The starting design was a 126-residue nanobody modelled against sorting nexin-3 from Schizosaccharomyces pombe. Its CDR2 lay across the target's strands, its CDR3 reached from those strands to a neighbouring helix, and its framework met the target's N-terminal region.

Target sequence: MDKLSRPEIRQQTTQQMYDVPENILEIDVINPQTHGIGRNMFTTYEIVCRTNMPYFRLHNSSVRRRYSEFEKFHDMLERESGRVSIPPLPGKIFTQRFRDDVIEERRQGLENFLRLVAGHPLIQTHSRVLSSFLQSPEFKPTP

Starting nanobody: EVQLVESGGGLVQPGGSLRLSCAASGFTFSDYSMSWVRQAPGKGLEWIGRIHYTGYADYNPSLKSLVTISRDNSKNTLYLQMNSLRAEDTATYYCARAYYVVGFPGQFGERQADYWGQGTTVTVSS

Computed backbone of the complex, before any changes:
């Protein structure tokens, strides 16, 4: 598990003040919610996207996904991406899965994972599943 | 010009409560997620939490029971409420504007901030 990373401390330079980013892709994983009772309990995470990039159908979106859906997405990315090493998901958790600290740790790992893959130029241009996973109301791994 | 100015720090007794404020200017405050970070003397930076531009707050799990982050978009102000303060909460507290930078390998999985305030110091002591 990655530690809390050091924030970069930067002042906006004169050049940065005049340069507006052409591409905006903001991906956040927020609002974990636990569903069900007993053996049927599982957690979903809200994926919020804000983007102007043409590879994504919606400029703004919010969908919910569970960990097993991230696993299917990861598998599909690996099948699509012969040139690109897909980073691992945060590991599976078999005990105390619903403690607040365990859920928060997983939320951060899933957020980091999505930012890495969605921000990768080769995945953005070649993946058939990226936009669907991030934005479609239901994740359907087949067309 | 982007400015972030923290206030509300000072001396507080153990067990006490304190609310810090961060006044923001020079940007559209409601469009940005904001973070609180602290640094105890001689220690590294410790992330406290983030309030998303949608209003949902995420917290460092070790601090979640002690802090609440809120925002008032009409006043361009970020808040940190701290309760049940202890000596180990003595630190300089910073607010920071969060951002996400497309296309930077190795940086996407880390919390990022582009502007920081000068900080406000909280001392918890008898």
């Amino acid at each position: 598990m990655d530690k809390l990373s050091r924030p970069e401390i930067r002042q906006q330079t004169t050049q940065q003040m005049y340069d507006v980013p052409e591409n905006i892709l903001e991906i956040d994983v927020i609002n974990p919610q636990t569903h069900g009772i007993g053996r049927n309990m599982f957690t979903t995470y809200e994926i919020v996207c804000r983007t102007n990039m043409p590879y994504f159908r919606l400029h703004n979106s919010s969908v919910r996904r569970r960990y097993s859906e991230f696993e299917k997405f990861h598998d599909m990315l690996e099948r699509e991406s012969g040139r690109v090493s897909i980073p691992p998901l945060p590991g599976k958790i078999f005990t105390q899965r619903f403690r607040d600290d365990v859920i928060e740790e997983r939320r951060q790992g899933l957020e980091n994972f999505l930012r890495l893959v969605a921000g990768h130029p080769l995945i953005q241009t070649h993946s058939r599943v990226l936009s669907s996973f991030l934005q479609s109301p239901e994740f359907k791994p087949t067309p | 010009e982007v400015q972030l100015v923290e206030s509300g720090g000072g001396l507080v007794q153990p067990g006490g409560s304190l609310r810090l404020s961060c006044a923001a200017s020079g940007f559209t405050f409601s469009d940005y997620s904001m973070s609180w970070v602290r640094q105890a003397p001689g220690k590294g930076l410790e992330w406290i939490g983030r309030i998303h531009y949608t209003g949902y707050a995420d917290y460092n799990p070790s601090l979640k029971s002690l802090v609440t982050i809120s925002r008032d978009n009409s006043k361009n102000t970020l808040y940190l409420q701290m309760n049940s303060l202890r000596a180990e909460d003595t630190a300089t507290y910073y607010c920071a504007r969060a951002y996400y930078v497309v296309g930077f390998p190795g940086q996407f999985g880390e919390r990022q901030a582009d502007y920081w305030g000068q900080g406000t110091t909280v001392t918890v002591s008898s």

Residues are numbered sequentially along each chain, not by an antibody scheme. However plausible, the structures and binding effects described here were computed, not measured. Each variant was compared with the reference, the best design up to that point.

Under Q112Y, in CDR3, the predicted interface became weaker. The glutamine had made no steady contact with the target, and the tyrosine variant could not be placed with confidence, so the contacts offered no explanation.

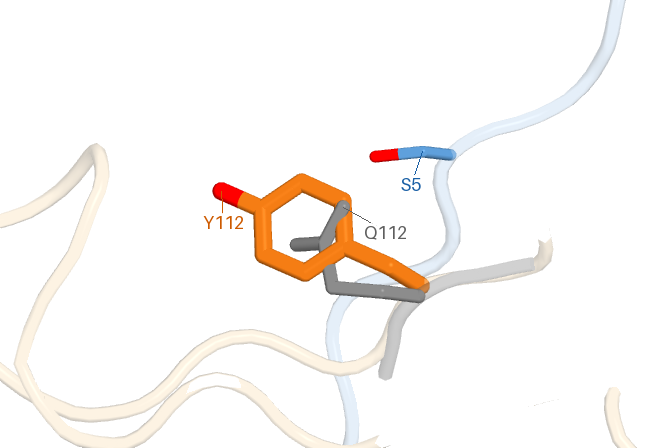
Q112Y near target S5, with the old binder overlaid on the new pose, the old side chain in gray, the new in orange and the target in blue. The close-ups each come from a single predicted structure, whose polar contacts are dashed; the text counts only contacts that most of the models share.

The R111Y variant's predicted grip on the target was far looser than before. This CDR3 arginine had rested against target L4, and exchanging its flexible, charged side chain for an aromatic ring left no reliable pose.

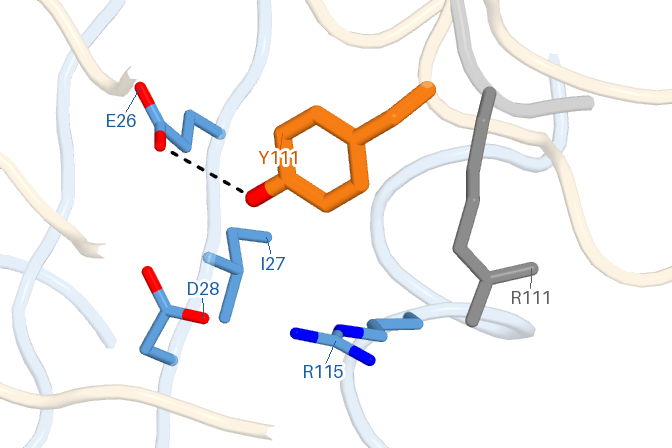
R111Y with target E26, I27, D28 and R115, old binder overlaid.

The R111L variant was predicted to associate far less readily than the reference. Leucine might have suited the hydrophobic target L4, yet the pose was again uncertain, suggesting that hydrophobicity alone could not replace the arginine.

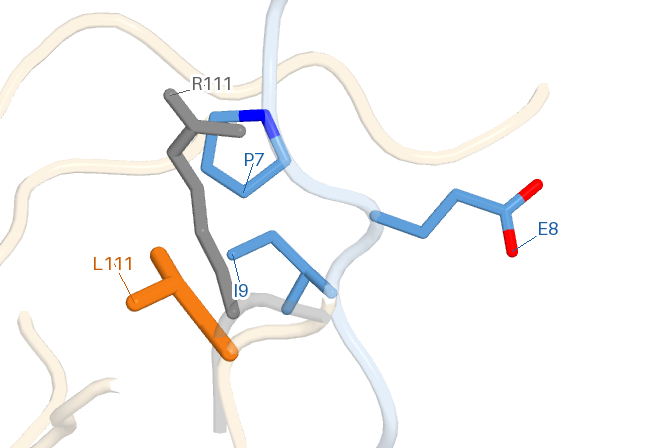
R111L with target P7, E8 and I9, old binder overlaid.

Under Y100F, F108P and R111Y together, all in CDR3, the predicted interface became stronger, and this variant became the reference. Binder F100 kept the tyrosine's packing against target L25, E26 and R115. Binder P108 still lay on target R115 and L116 but traded G119 for N112. Residue 111 of the binder left target L4 and, as tyrosine, hydrogen-bonded to the acidic E26 and D28. The pose shifted, and binder R50 lost its salt bridges to target D28 and E111 along with its unfavorable proximity to R107. No single mutation could be credited, although the tyrosine's effect evidently depended on the surrounding loop.

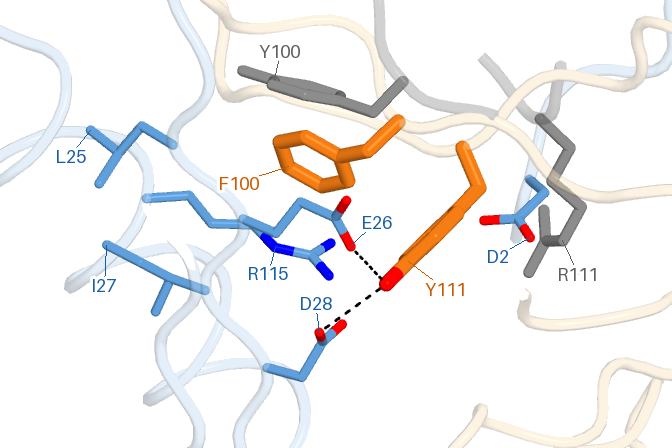
R111Y and Y100F with target L25, E26, D28 and R115, old binder overlaid.

The Y99R variant's computed grip was about as tight as before, and the reference stayed. This CDR3 tyrosine had only grazed target P21, whereas arginine formed a salt bridge with target D19 and packed against E26. In the shifted pose, binder F100 lost target L25 and E26, so gains and losses may have cancelled.

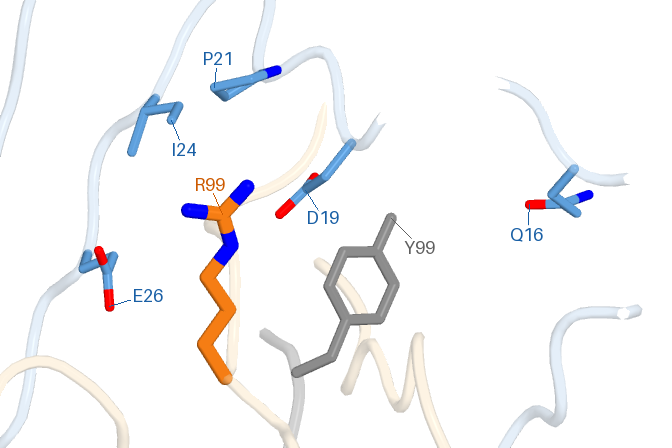
Y99R among target Q16, D19, P21, I24 and E26.

The variant combining Y53L, Y99R and P105Y was predicted to associate about as readily as the reference and was not kept. In CDR2, Y53 had packed against target V48 and R50 and hydrogen-bonded to the latter, while leucine only brushed target E26 and R50. In CDR3, tyrosine replaced the proline's packing on target H120 and P121 with glancing contacts. New salt bridges, from binder R99 to target E22 and binder E1 to target R10, perhaps compensated as the pose moved.

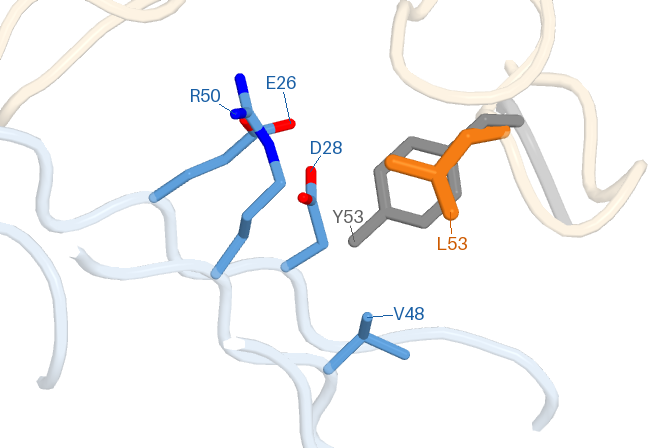
Y53L beside target E26, D28, V48 and R50.

Under Y115S, at the end of CDR3, the modelled interface became far weaker. The tyrosine had no consistent partner on the target, yet the serine variant had no dependable pose. The ring may have supported the loop itself, though the contacts did not show this.

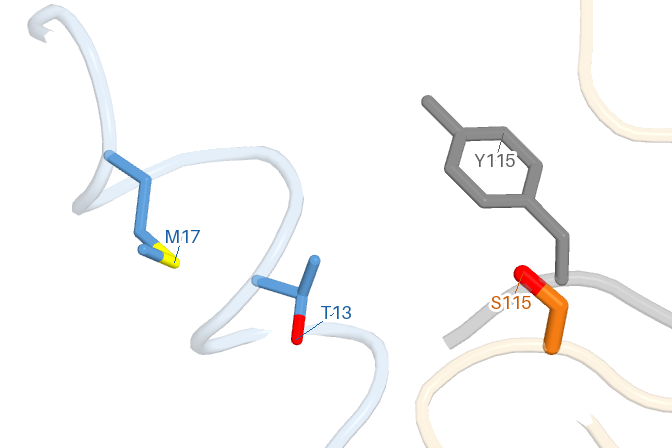
Y115S near target T13 and M17.

The Y53N variant's predicted grip was far looser. The tyrosine had covered target V48 and R50, and with asparagine the binder could not be placed reliably. Since leucine had been tolerated, albeit alongside other mutations, the position probably needed more nonpolar bulk than a small amide offered.

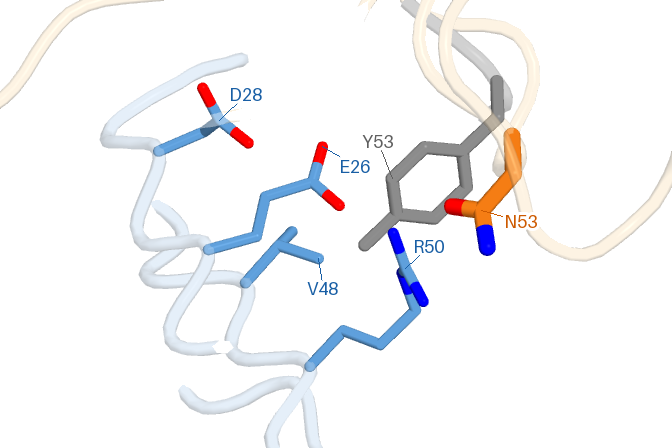
Y53N beside target E26, D28, V48 and R50.

The Y59I variant was predicted to associate more readily and became the reference. Neither tyrosine nor isoleucine at this CDR2 position touched the target steadily, so the benefit was presumably indirect.

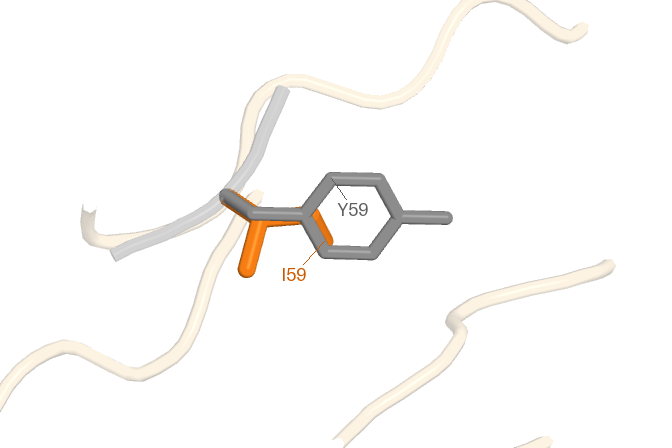
Y59I, with no target residue close enough to be drawn.

Under R50Y, in the binder's CDR2, the predicted interface became far weaker. The arginine had sat near the like charge of target R115, so a neutral ring might have relieved repulsion. Instead no trustworthy pose emerged, a result that this contact did not explain.

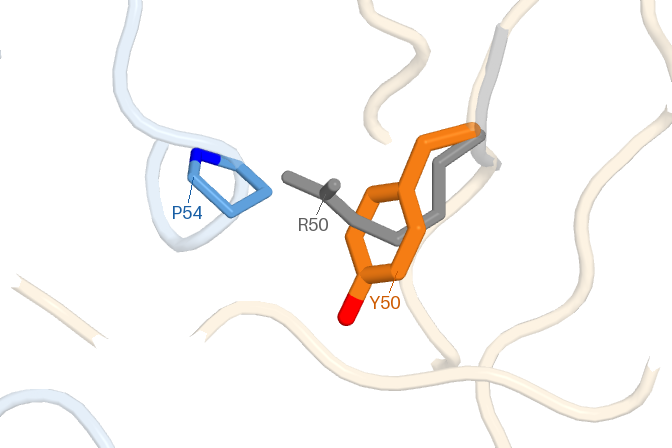
Binder R50Y near target P54, old binder overlaid.

With Q112Y, now made on the current reference, the computed grip was about the same, and the mutation was not retained. Unlike glutamine, the tyrosine packed against target S5. Elsewhere, binder T54 gained target I30, but binder W47 left target L4 and binder Y53 lost its hydrogen bond to target R50, possibly an even exchange.

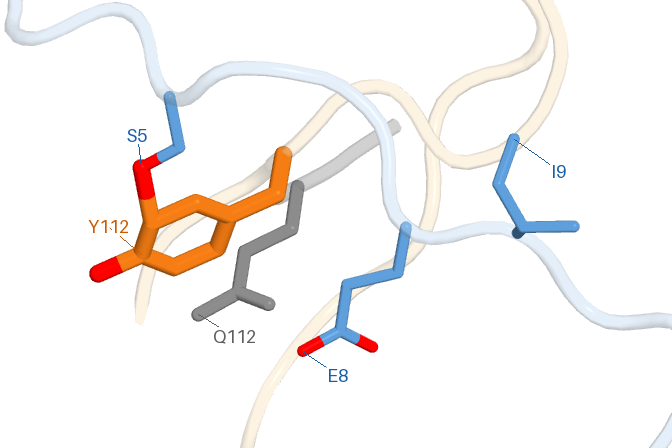
Q112Y with target S5, E8 and I9.

The variant carrying Y53F, Y99R and Q112Y was predicted to associate far less readily than the reference. It removed two tyrosines that had made hydrogen bonds, binder Y53 to target R50 and binder Y99 to target E22, and enlarged a residue with no steady contact. Its pose was uncertain, and the loss could not be assigned to one mutation.

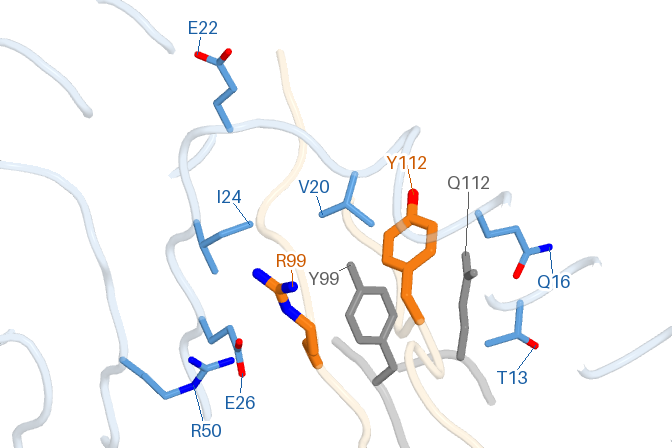
Y99R and Q112Y with target residues including Q16, E22, E26 and R50.

Under E110G, in CDR3, the modelled interface became far weaker. Neither residue held a steady target contact, but the pose moved. Binder Q39 gained hydrogen bonds to target S5, while binder W47 lost target L4 and binder F100 lost target L25 and E26. Glycine's flexibility may have unsettled the loop.

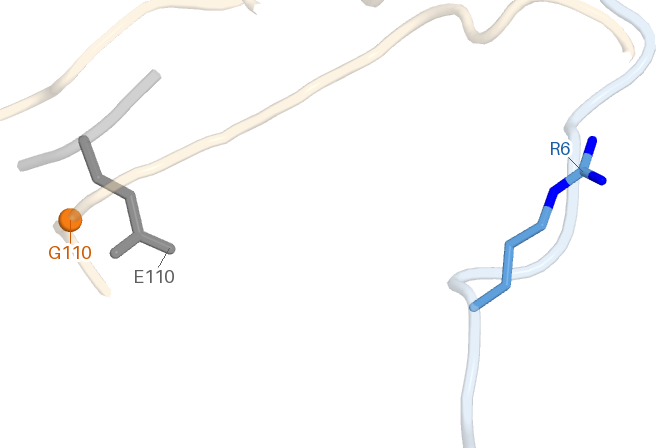
E110G near target R6.

With Y99R alone, now on the reference containing Y59I, the predicted grip was tighter, and the mutation was carried forward. The tyrosine's hydrogen bond and packing with target E22 gave way to a salt bridge, a natural pairing for that acidic loop residue. The pose also shifted, bringing binder S35 onto target E8 and binder V37 onto target I9. The earlier, neutral Y99R single mutation had paired with target D19 instead, so the benefit apparently depended on background and pose.

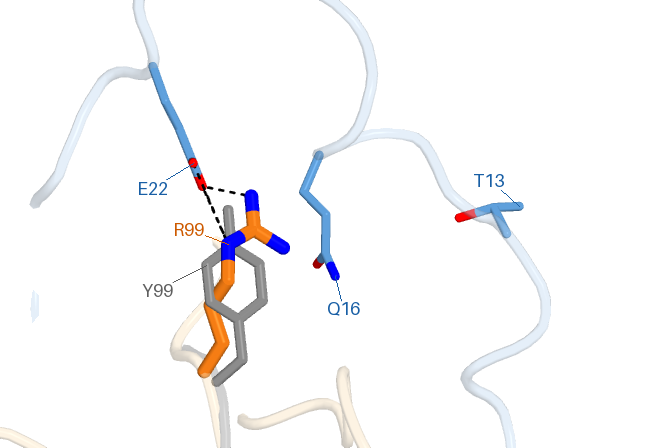
Y99R with target T13, Q16 and E22.

The P105Y variant was predicted to associate less readily than the reference. Proline had fitted against target H120 and P121, whereas tyrosine only skimmed target N23, Y55 and Q124. The binder moved, and its S35 and V37 lost target E8 and I9. As in the earlier combination, the larger ring seemed unable to reproduce the proline's packing.

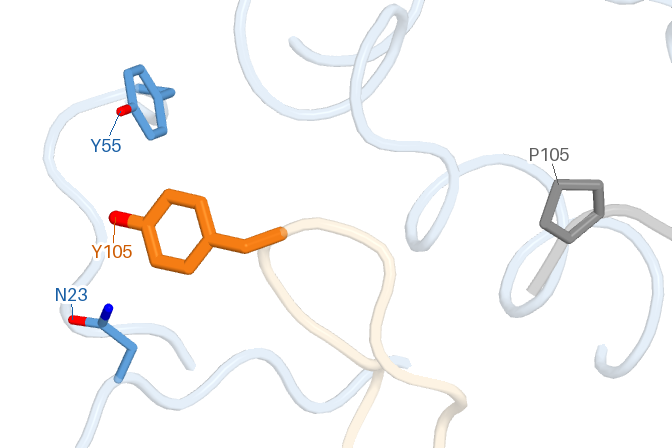
P105Y near target N23 and Y55, old binder overlaid.

Under Y56I, F104N and A113N, the predicted interface became far weaker. In CDR2, isoleucine kept target I30 and N31 but lost the tyrosine's packing on P32 and R107 and its hydrogen bond to R107. In CDR3, N104 gave up a marginal contact with target G119, and N113 exchanged alanine's packing on target E8 for faint contacts nearby. The pose shifted, binder S35 and V37 left target E8 and I9, and the mutations' individual shares could not be separated.

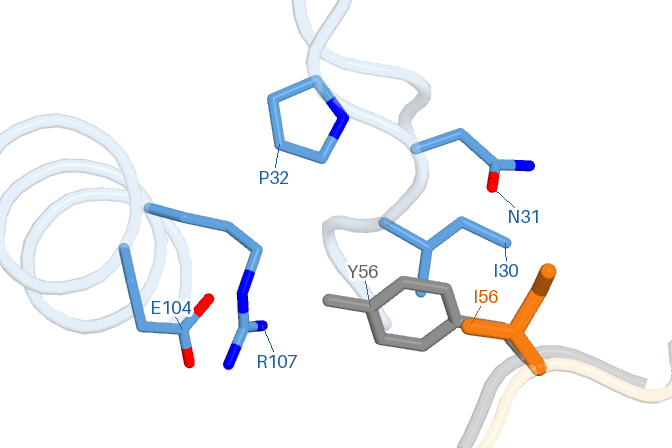
Y56I with target I30, N31, P32, E104 and R107.

The best design overall carried Y59I, Y99R, Y100F, F108P and R111Y. It was predicted to bind far better than the starting nanobody, and its interface was modelled with confidence.

Final nanobody: EVQLVESGGGLVQPGGSLRLSCAASGFTFSDYSMSWVRQAPGKGLEWIGRIHYTGYADINPSLKSLVTISRDNSKNTLYLQMNSLRAEDTATYYCARARFVVGFPGQPGEYQADYWGQGTTVTVSS

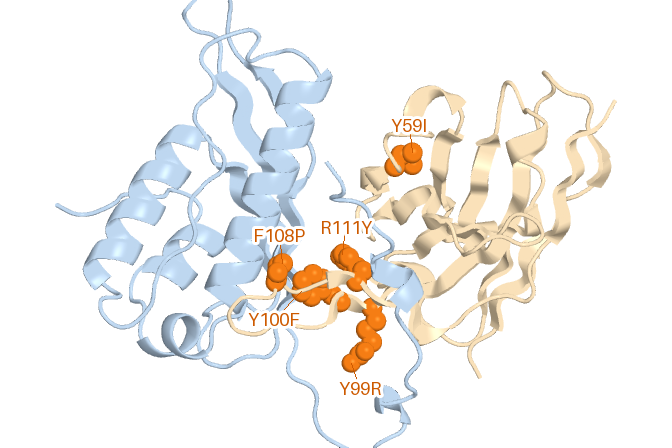
The final complex, with the target pale blue, the binder pale orange and the side chains that differ from the start as orange spheres.

Taken together, the predictions favored aromatic side chains across the target's strands and adjoining residues: binder Y53 on target V48 and R50, binder Y56 on target I30 to P32, binder F100 on target L25 and E26, and binder H52 and Y111 hydrogen-bonded to target D28. Compact prolines at binder positions 105 and 108 suited the surface from target R115 to P121, although F100, P108 and Y111 were supported only as a set. Complementary charges surrounded this core, with binder R99, R50, D58 and E110 pairing with target E22, E8, R107 and R10, respectively, while binder S35, V37, L45, W47 and A113 gathered around target E8 and I9.

In the binder, the predictions disfavored a small polar residue at 53, tyrosine at 50 or 105, and replacing R111 in isolation. They also favored isoleucine at 59 and keeping E110 and Y115, positions that mattered even though they made no steady contact with the target when tested.